The target is a translation elongation factor-like protein from a Candidatus Heimdallarchaeota archaeon, and the chain used here may be a single domain of it.

Target sequence: MLAEEKVGEVFKFFAEPSVAAINVSDEIKIGDEIQFLGATTCFKMKVKSMEIEGESVEKVTAGQKVGIKVPERVRPNDEVYRVTE

The site spans several strands and their adjoining loops. On the strands, the target's Phe11, Phe14, Val19, Ala21 and Gly67 form a nonpolar patch beside the positively charged Lys12. One loop presents Ala15, Glu16 and Pro17, and another carries the acidic Glu51, Glu53 and Glu55.

The starting design is a minibinder of 63 residues: SIEGVDIGGYRILRLRPLSRVRIMVRYLDKRSGRIFEVVIRPRNLLEYLEYLYFRSPPEAARR

Co-folded model of the target and the binder:
């Protein structure tokens, strides 16, 4: 089942470390399943780690900029959704 | 050369071309004092510096 709540939007992808930089619009926690969706992007992943300003965090909230390592390339303006069953 | 230049909370210590397709970047994390090295493709250097800035922006840029 596709995600129902938008939790953020990608603003940059850093290819060498494979990190998505995300503007957060709703809470994301370690253990959440999230889906990246865009014109060329459609995949899900479990959130195993997050960084704000180089420090590991367990939770992020709207207005923060988070780095998440991703298994596939993402692009600016790809949307991020929380996946529920 | 950008050796000695600060990129946010990091300082670039050394850039060393290892081959036509590999460059070593050594940098200091000024907050922790730890030194890191990565070997990347030269064409990815600017993006890697942007990543370092993203990870540790100057305080004024954190609004």
């Amino acid at each position: 089942m596709l995600a129902e709540e938008k939790v953020g939007e990608v603003f940059k992808f850093f290819a060498e470390p494979s990190v998505a930089a995300i503007n957060v619009s709703d809470e994301i926690k370690i253990g959440d399943e999230i889906q990246f969706l865009g014109a060329t992007t459609c995949f899900k992943m479990k959130v195993k780690s997050m960084e704000i300003e180089g420090e590991s965090v367990e939770k992020v909230t709207a207005g923060q900029k988070v780095g998440i390592k991703v298994p596939e390339r993402v692009r600016p303006n790809d949307e991020v959704y929380r996946v529920t069953e | 050369s950008i050796e000695g230049v600060d990129i946010g909370g990091y300082r670039i210590l050394r850039l060393r071309p290892l081959s036509r397709v590999r460059i070593m970047v050594r940098y200091l994390d000024k907050r922790s004092g730890r030194i890191f090295e990565v070997v990347i493709r030269p064409r990815n250097l600017l993006e890697y510096l942007e990543y370092l800035y993203f990870r540790s922006p100057p305080e004024a840029a954190r609004r």

Its first helix lies against the site, with further contacts from its loops and fourth strand. All structures and changes in binding described here come from computation, not experiment. Each trial makes an edit to the best design so far, called the reference, and is judged against it.

## Trial 1: Y51A

The binder's Tyr51, in the first helix, rests against the target's Phe14, Pro17 and Val19. Y51A cuts it back to a methyl group. This variant is predicted to bind less tightly than the reference and is set aside. It cannot be placed reliably on the target, so its contacts are unknown, but alanine is probably too short to cover the nonpolar surface under the ring.

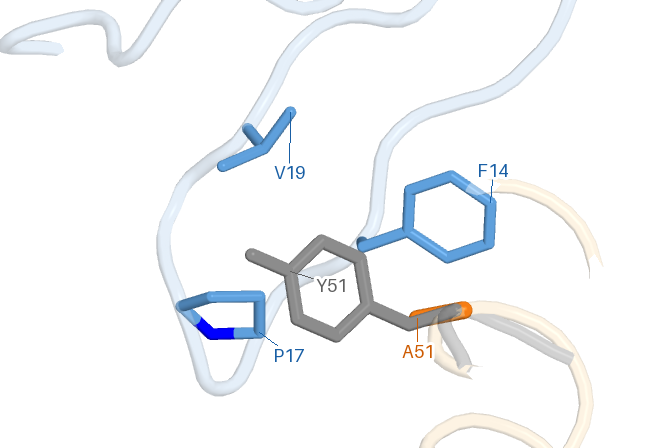
Y51A laid onto the earlier design's pose, with the old side chain in gray, the new one in orange and the target's Phe14, Pro17 and Val19 in blue. Only one of the repeated predictions is pictured each time, with dashes for its possible hydrogen bonds; the text goes by what most predictions agree on, which may be fewer bonds.

## Trial 2: E47Y

Glu47, a turn earlier in the binder's helix, touches the target's Phe14 and Ala15 and forms a hydrogen bond with the Ala15 backbone. E47Y substitutes an aromatic ring. In the prediction, the edit appears to impair binding, and it is not kept. No dependable pose emerges. Tyrosine may be too bulky to sit against this stretch of backbone while preserving the hydrogen bond.

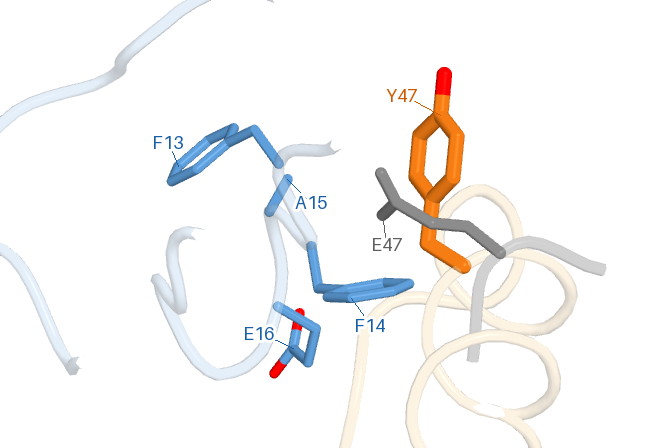
E47Y beside the target's Phe13, Phe14, Ala15 and Glu16.

## Trial 3: F54V

Consider F54V, which shrinks a binder side chain lying across the target's Phe11, Phe14, Ala21 and Gly67. It is predicted to hurt binding, so Phe54 stays. The variant's position on the target is uncertain. Valine presumably cannot reach across the patch as the ring does, and its branching close to the backbone is also less favorable in a helix.

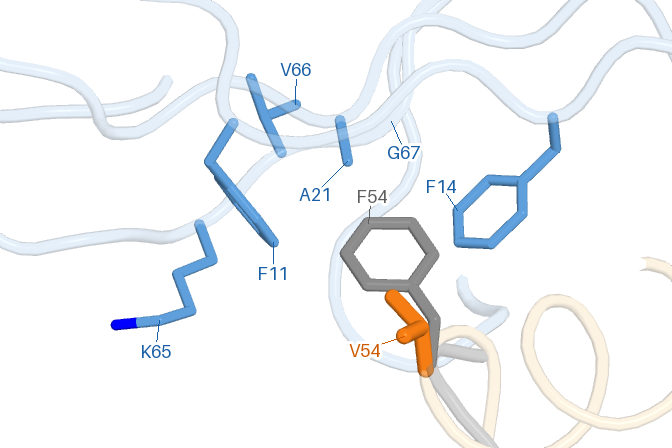
F54V laid onto the earlier design's pose, with target residues including Phe11, Phe14, Ala21 and Gly67.

## Trial 4: P58S

P58S replaces a proline that lies in the loop after the binder's helix and has no lasting contact with the target. The model indicates that the edit strengthens the interface, and the variant becomes the reference.

Ser58 makes a backbone hydrogen bond with the target's Glu53, while the binder's Pro57 and Arg62 lose their contacts with that residue, including the Arg62 salt bridge. Elsewhere, the binder's Arg31 now leans on the target's Glu55, and the binder's Tyr48 on the target's Pro17. Proline restricts the backbone and has no amide hydrogen to donate, so serine may let the loop settle into a better fit.

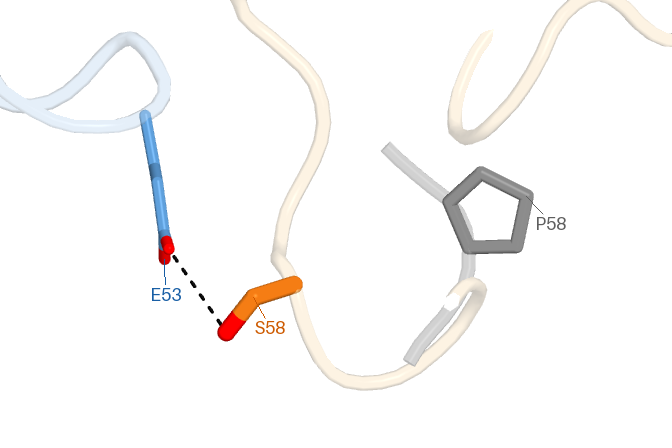
P58S near the target's Glu53, with the old binder laid onto the new pose.

## Trial 5: Y48L

The binder's helical Tyr48 lies against the target's Glu16 and Pro17. Y48L exchanges it for a smaller, branched hydrocarbon. Compared with the reference, this produces far looser predicted binding, and the edit is dropped. There is no trustworthy pose to inspect. Since leucine generally suits helices, the likelier cause is the loss of tyrosine's flat ring, its hydroxyl, or both.

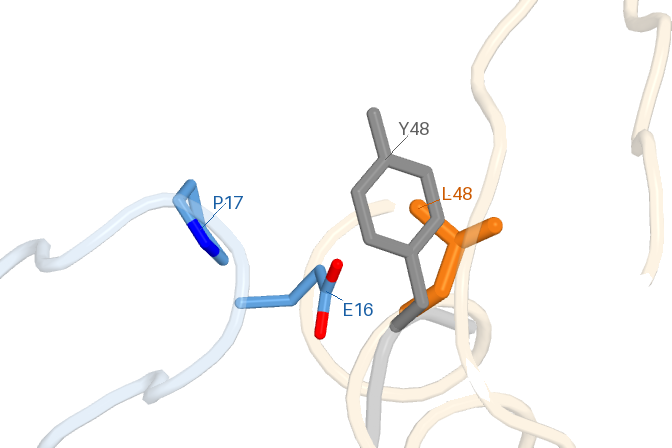
Y48L laid onto the earlier design's pose, beside the target's Glu16 and Pro17.

## Trial 6: E50A

From the binder's helix, Glu50 forms a salt bridge with the target's Lys12. E50A removes the charge and most of the side chain. The variant is predicted to bind far less tightly than the reference and is discarded. Its placement is unresolved, but alanine cannot pair with lysine, which suggests that this salt bridge matters.

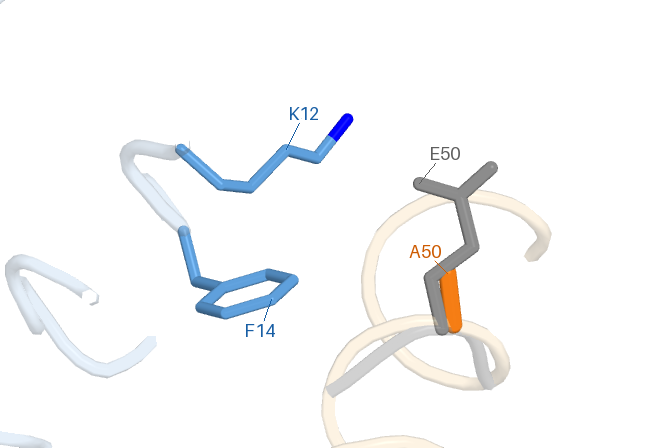
E50A laid onto the earlier design's pose, with the target's Lys12 and Phe14.

## Trial 7: Y48F

Y48F removes only the hydroxyl from the binder tyrosine that meets the target's Glu16 and Pro17. The edit appears to impair modelled binding, so the reference stands. Phe48 keeps no consistent contact with the target. The penalty is smaller than with leucine, suggesting that the ring has some value and that the hydroxyl helps hold it against the target's loop.

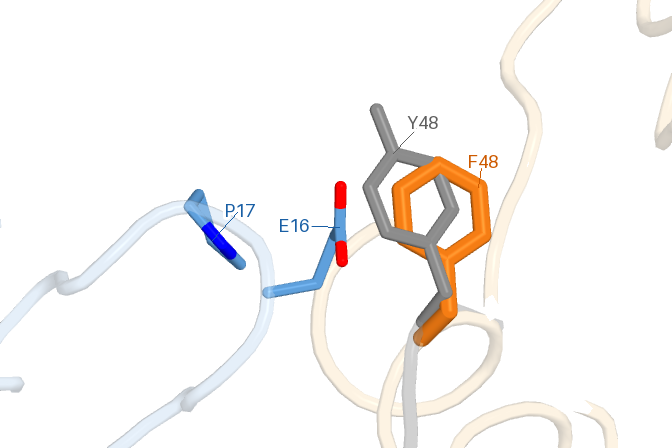
Y48F with the target's Glu16 and Pro17.

## Trial 8: F36H

Now take F36H, which puts a smaller, more polar ring on the binder's fourth strand, where Phe36 has no regular contact with the target. It is predicted to help binding and joins P58S in the reference. His36 does not engage the target either, so the contacts do not explain the gain. An effect on the binder's own fold is possible.

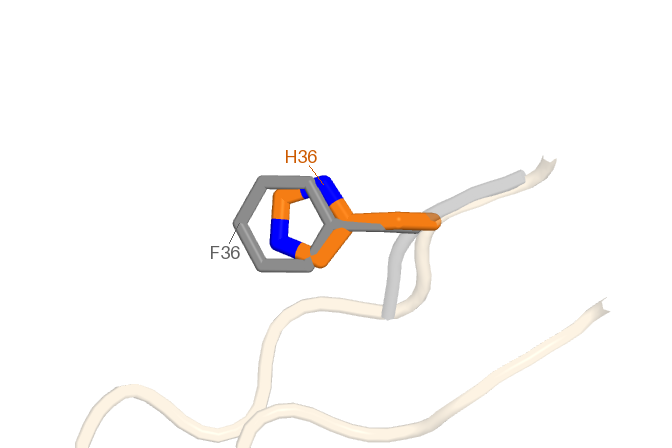
F36H, with no target residue close enough to be drawn.

## Trial 9: F54M

F54M offers a flexible nonpolar chain in place of the binder ring covering the target's Phe11, Phe14, Ala21 and Gly67. According to the model, it greatly weakens the interface, and it is rejected.

Met54 touches only Phe14. The binder's Arg55 gains packing against the target's Gly54, while its Arg31 loses packing against the target's Glu55. Taken with the valine result, this implies that nonpolar character alone is insufficient and that the patch favors a broad, flat side chain.

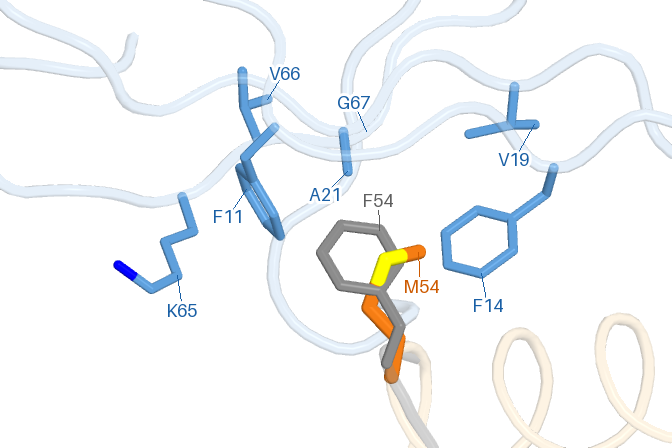
F54M among target residues including Phe11, Phe14, Ala21 and Gly67.

## Trial 10: E47N

In the reference, the binder's Glu47 touches the target's Phe14 and hydrogen bonds to the backbone of Ala15. E47N substitutes a shorter, neutral amide. The edit produces tighter computed binding than the reference and is carried forward with P58S and F36H.

Asn47 keeps those contacts and adds a hydrogen bond to the backbone of the target's Phe13. The binder's Arg55 gains packing against the target's Gly54, and its Ser58 gives up a hydrogen bond to the target's Glu53, though their backbone bond remains. A compact amide can both donate and accept hydrogen bonds, so it probably matches the exposed backbone better than glutamate or the bulky tyrosine.

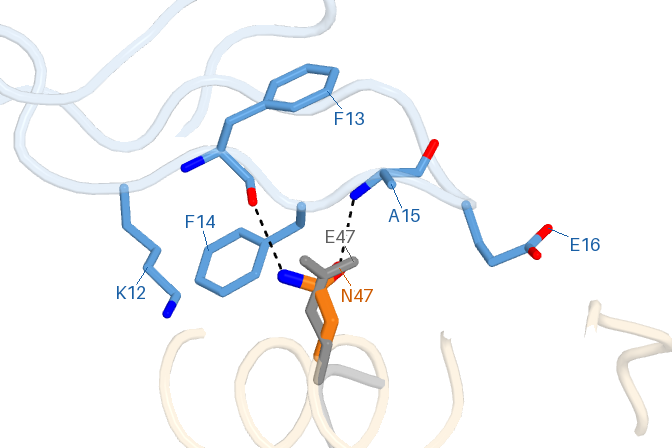
E47N alongside the target's Lys12, Phe13, Phe14, Ala15 and Glu16.

## Trial 11: R43Y

Arg43 sits in a binder loop without a persistent partner on the target. R43Y trades its charge for an aromatic ring. The variant is expected to bind about as tightly as the reference, which is retained. Tyr43 also finds no steady partner, consistent with a side chain that contributes little to the interface.

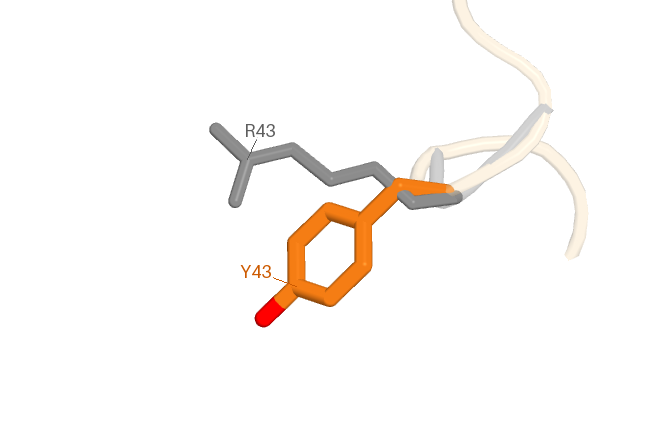
R43Y, with no target residue near enough to be shown.

## Trial 12: G9S

G9S adds a small polar side chain at a binder loop position that has no stable contact with the target. It appears to have essentially no effect on predicted binding and is not adopted. Ser9 likewise stays out of the interface, and the loop seems to accommodate either residue.

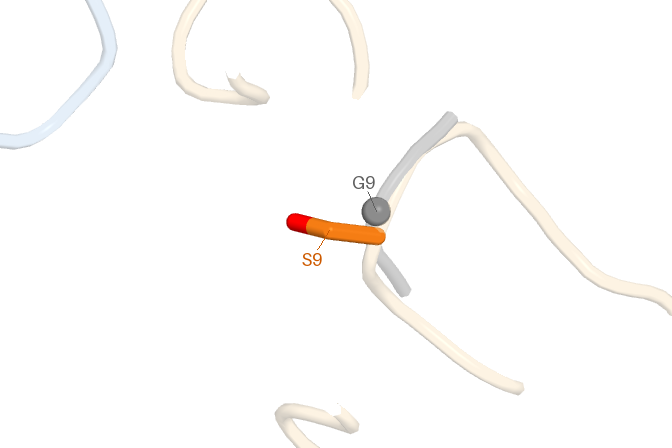
G9S, with no target residue within drawing distance.

## Trial 13: Y51I

Turn next to Y51I, which puts a branched nonpolar residue where the binder's tyrosine meets the target's Phe14, Pro17 and Val19. It is predicted to hurt binding severely, and Tyr51 is kept. The model settles on no reliable arrangement of the complex. Since alanine and isoleucine both fall short, the reach and shape of the tyrosine probably matter, although neither edit separates the ring's role from the hydroxyl's.

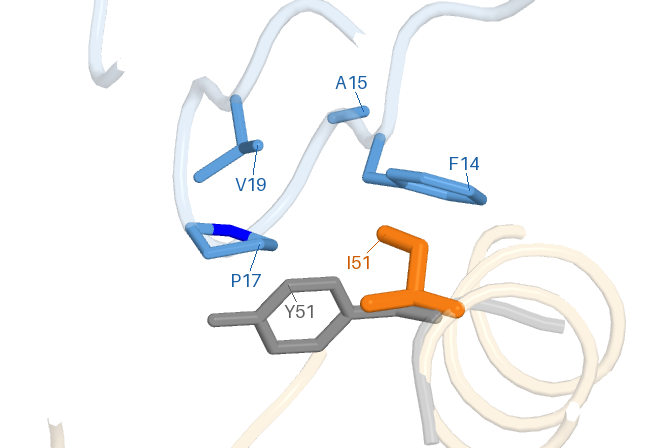
Y51I laid onto the earlier design's pose, with the target's Phe14, Ala15, Pro17 and Val19.

## Trial 14: N44P

Asn44, in the loop leading into the binder's helix, lies against the target's Glu16 and hydrogen bonds to it. N44P replaces it with proline. The model indicates a much weaker interface, so the edit is abandoned. The bound arrangement is uncertain. Proline cannot supply the hydrogen bond, and its rigid ring may also distort the approach to the helix.

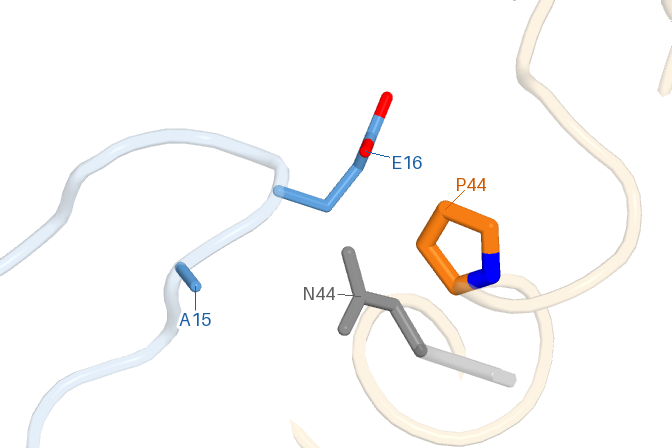
N44P near the target's Ala15 and Glu16.

## Trial 15: E50L

E50L replaces the binder glutamate paired with the target's Lys12 with a nonpolar residue of similar size. Relative to the reference, it produces far looser predicted binding and is not retained. No credible pose is available. Leucine restores bulk that alanine lacks, yet both fare badly, which points to the charged group as the important feature.

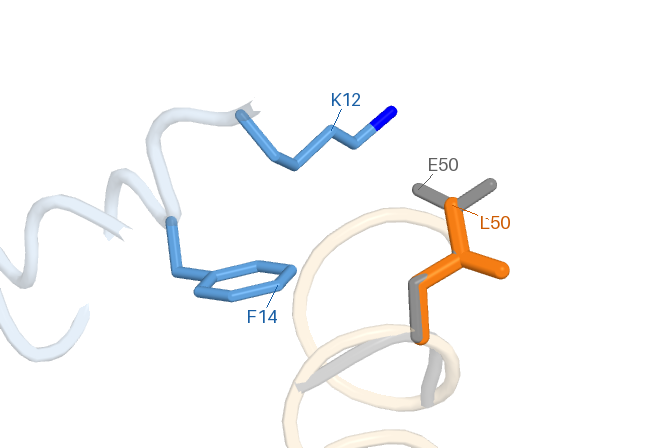
E50L laid onto the earlier design's pose, beside the target's Lys12 and Phe14.

## Trial 16: Y48R

Y48R introduces a positive charge where the binder's tyrosine rests on the target's Glu16 and Pro17. The variant is predicted to bind far less tightly than the reference, which stays unchanged.

Arg48 forms a salt bridge with Glu16 but loses the tyrosine's packing. The binder's Asn47 now touches Glu16 and bonds to its backbone, giving up its bond to the target's Phe13. The binder's Arg41 and Asn44 lose their hydrogen bonds to Glu16, while its Glu50 gains contact with the target's Phe14. The new charge pair apparently cannot repay the lost packing and rearranged hydrogen bonds.

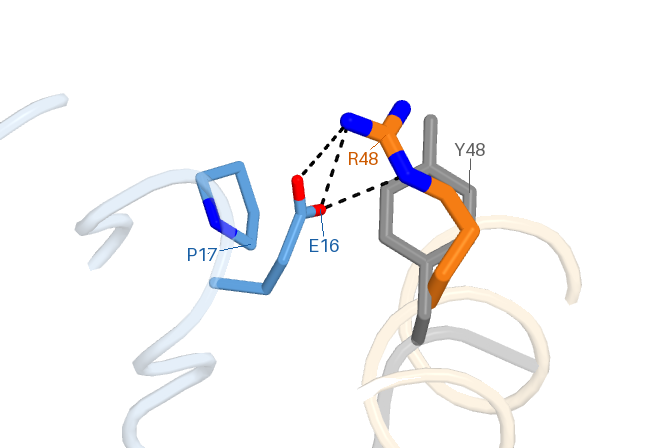
Y48R with the target's Glu16 and Pro17.

## The resulting design

The best design comes from trial 10 and carries F36H, E47N and P58S. It is predicted to bind far better than the starting design, and its interface is modelled with confidence.

Final sequence: SIEGVDIGGYRILRLRPLSRVRIMVRYLDKRSGRIHEVVIRPRNLLNYLEYLYFRSPSEAARR

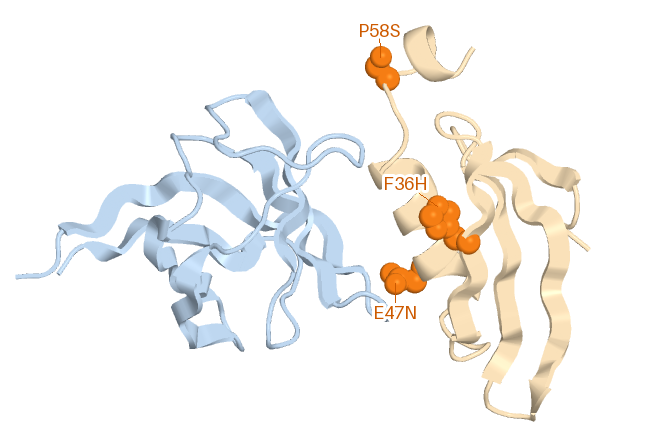
The whole final complex, with the target in pale blue, the binder in pale orange and the side chains changed by F36H, E47N and P58S as orange spheres.

The predictions favor a binder helix that presents aromatic rings to this target. Phe54 covers the target's Phe11, Phe14, Ala21, Val66 and Gly67, Tyr51 meets its Phe14, Pro17 and Val19, and Tyr48 rests on its Glu16 and Pro17.

Around these rings, they favor well-matched polar groups on the binder: a negative charge at position 50 for the target's Lys12, a short amide at 47 for the backbone of its Phe13 and Ala15, and asparagine at 44 for its Glu16. Serine is preferred to proline at binder position 58, beside the target's Glu53, and histidine to phenylalanine at 36, for reasons that remain unclear. The binder's Arg31 and Arg55 pair with the target's Glu55 and Glu51, respectively, though no trial tests them.

On these predictions, a designer should avoid replacing the interface rings with small, branched or flexible side chains, removing the Tyr48 hydroxyl, making position 50 nonpolar, or placing a bulky ring at 47 or proline at 44.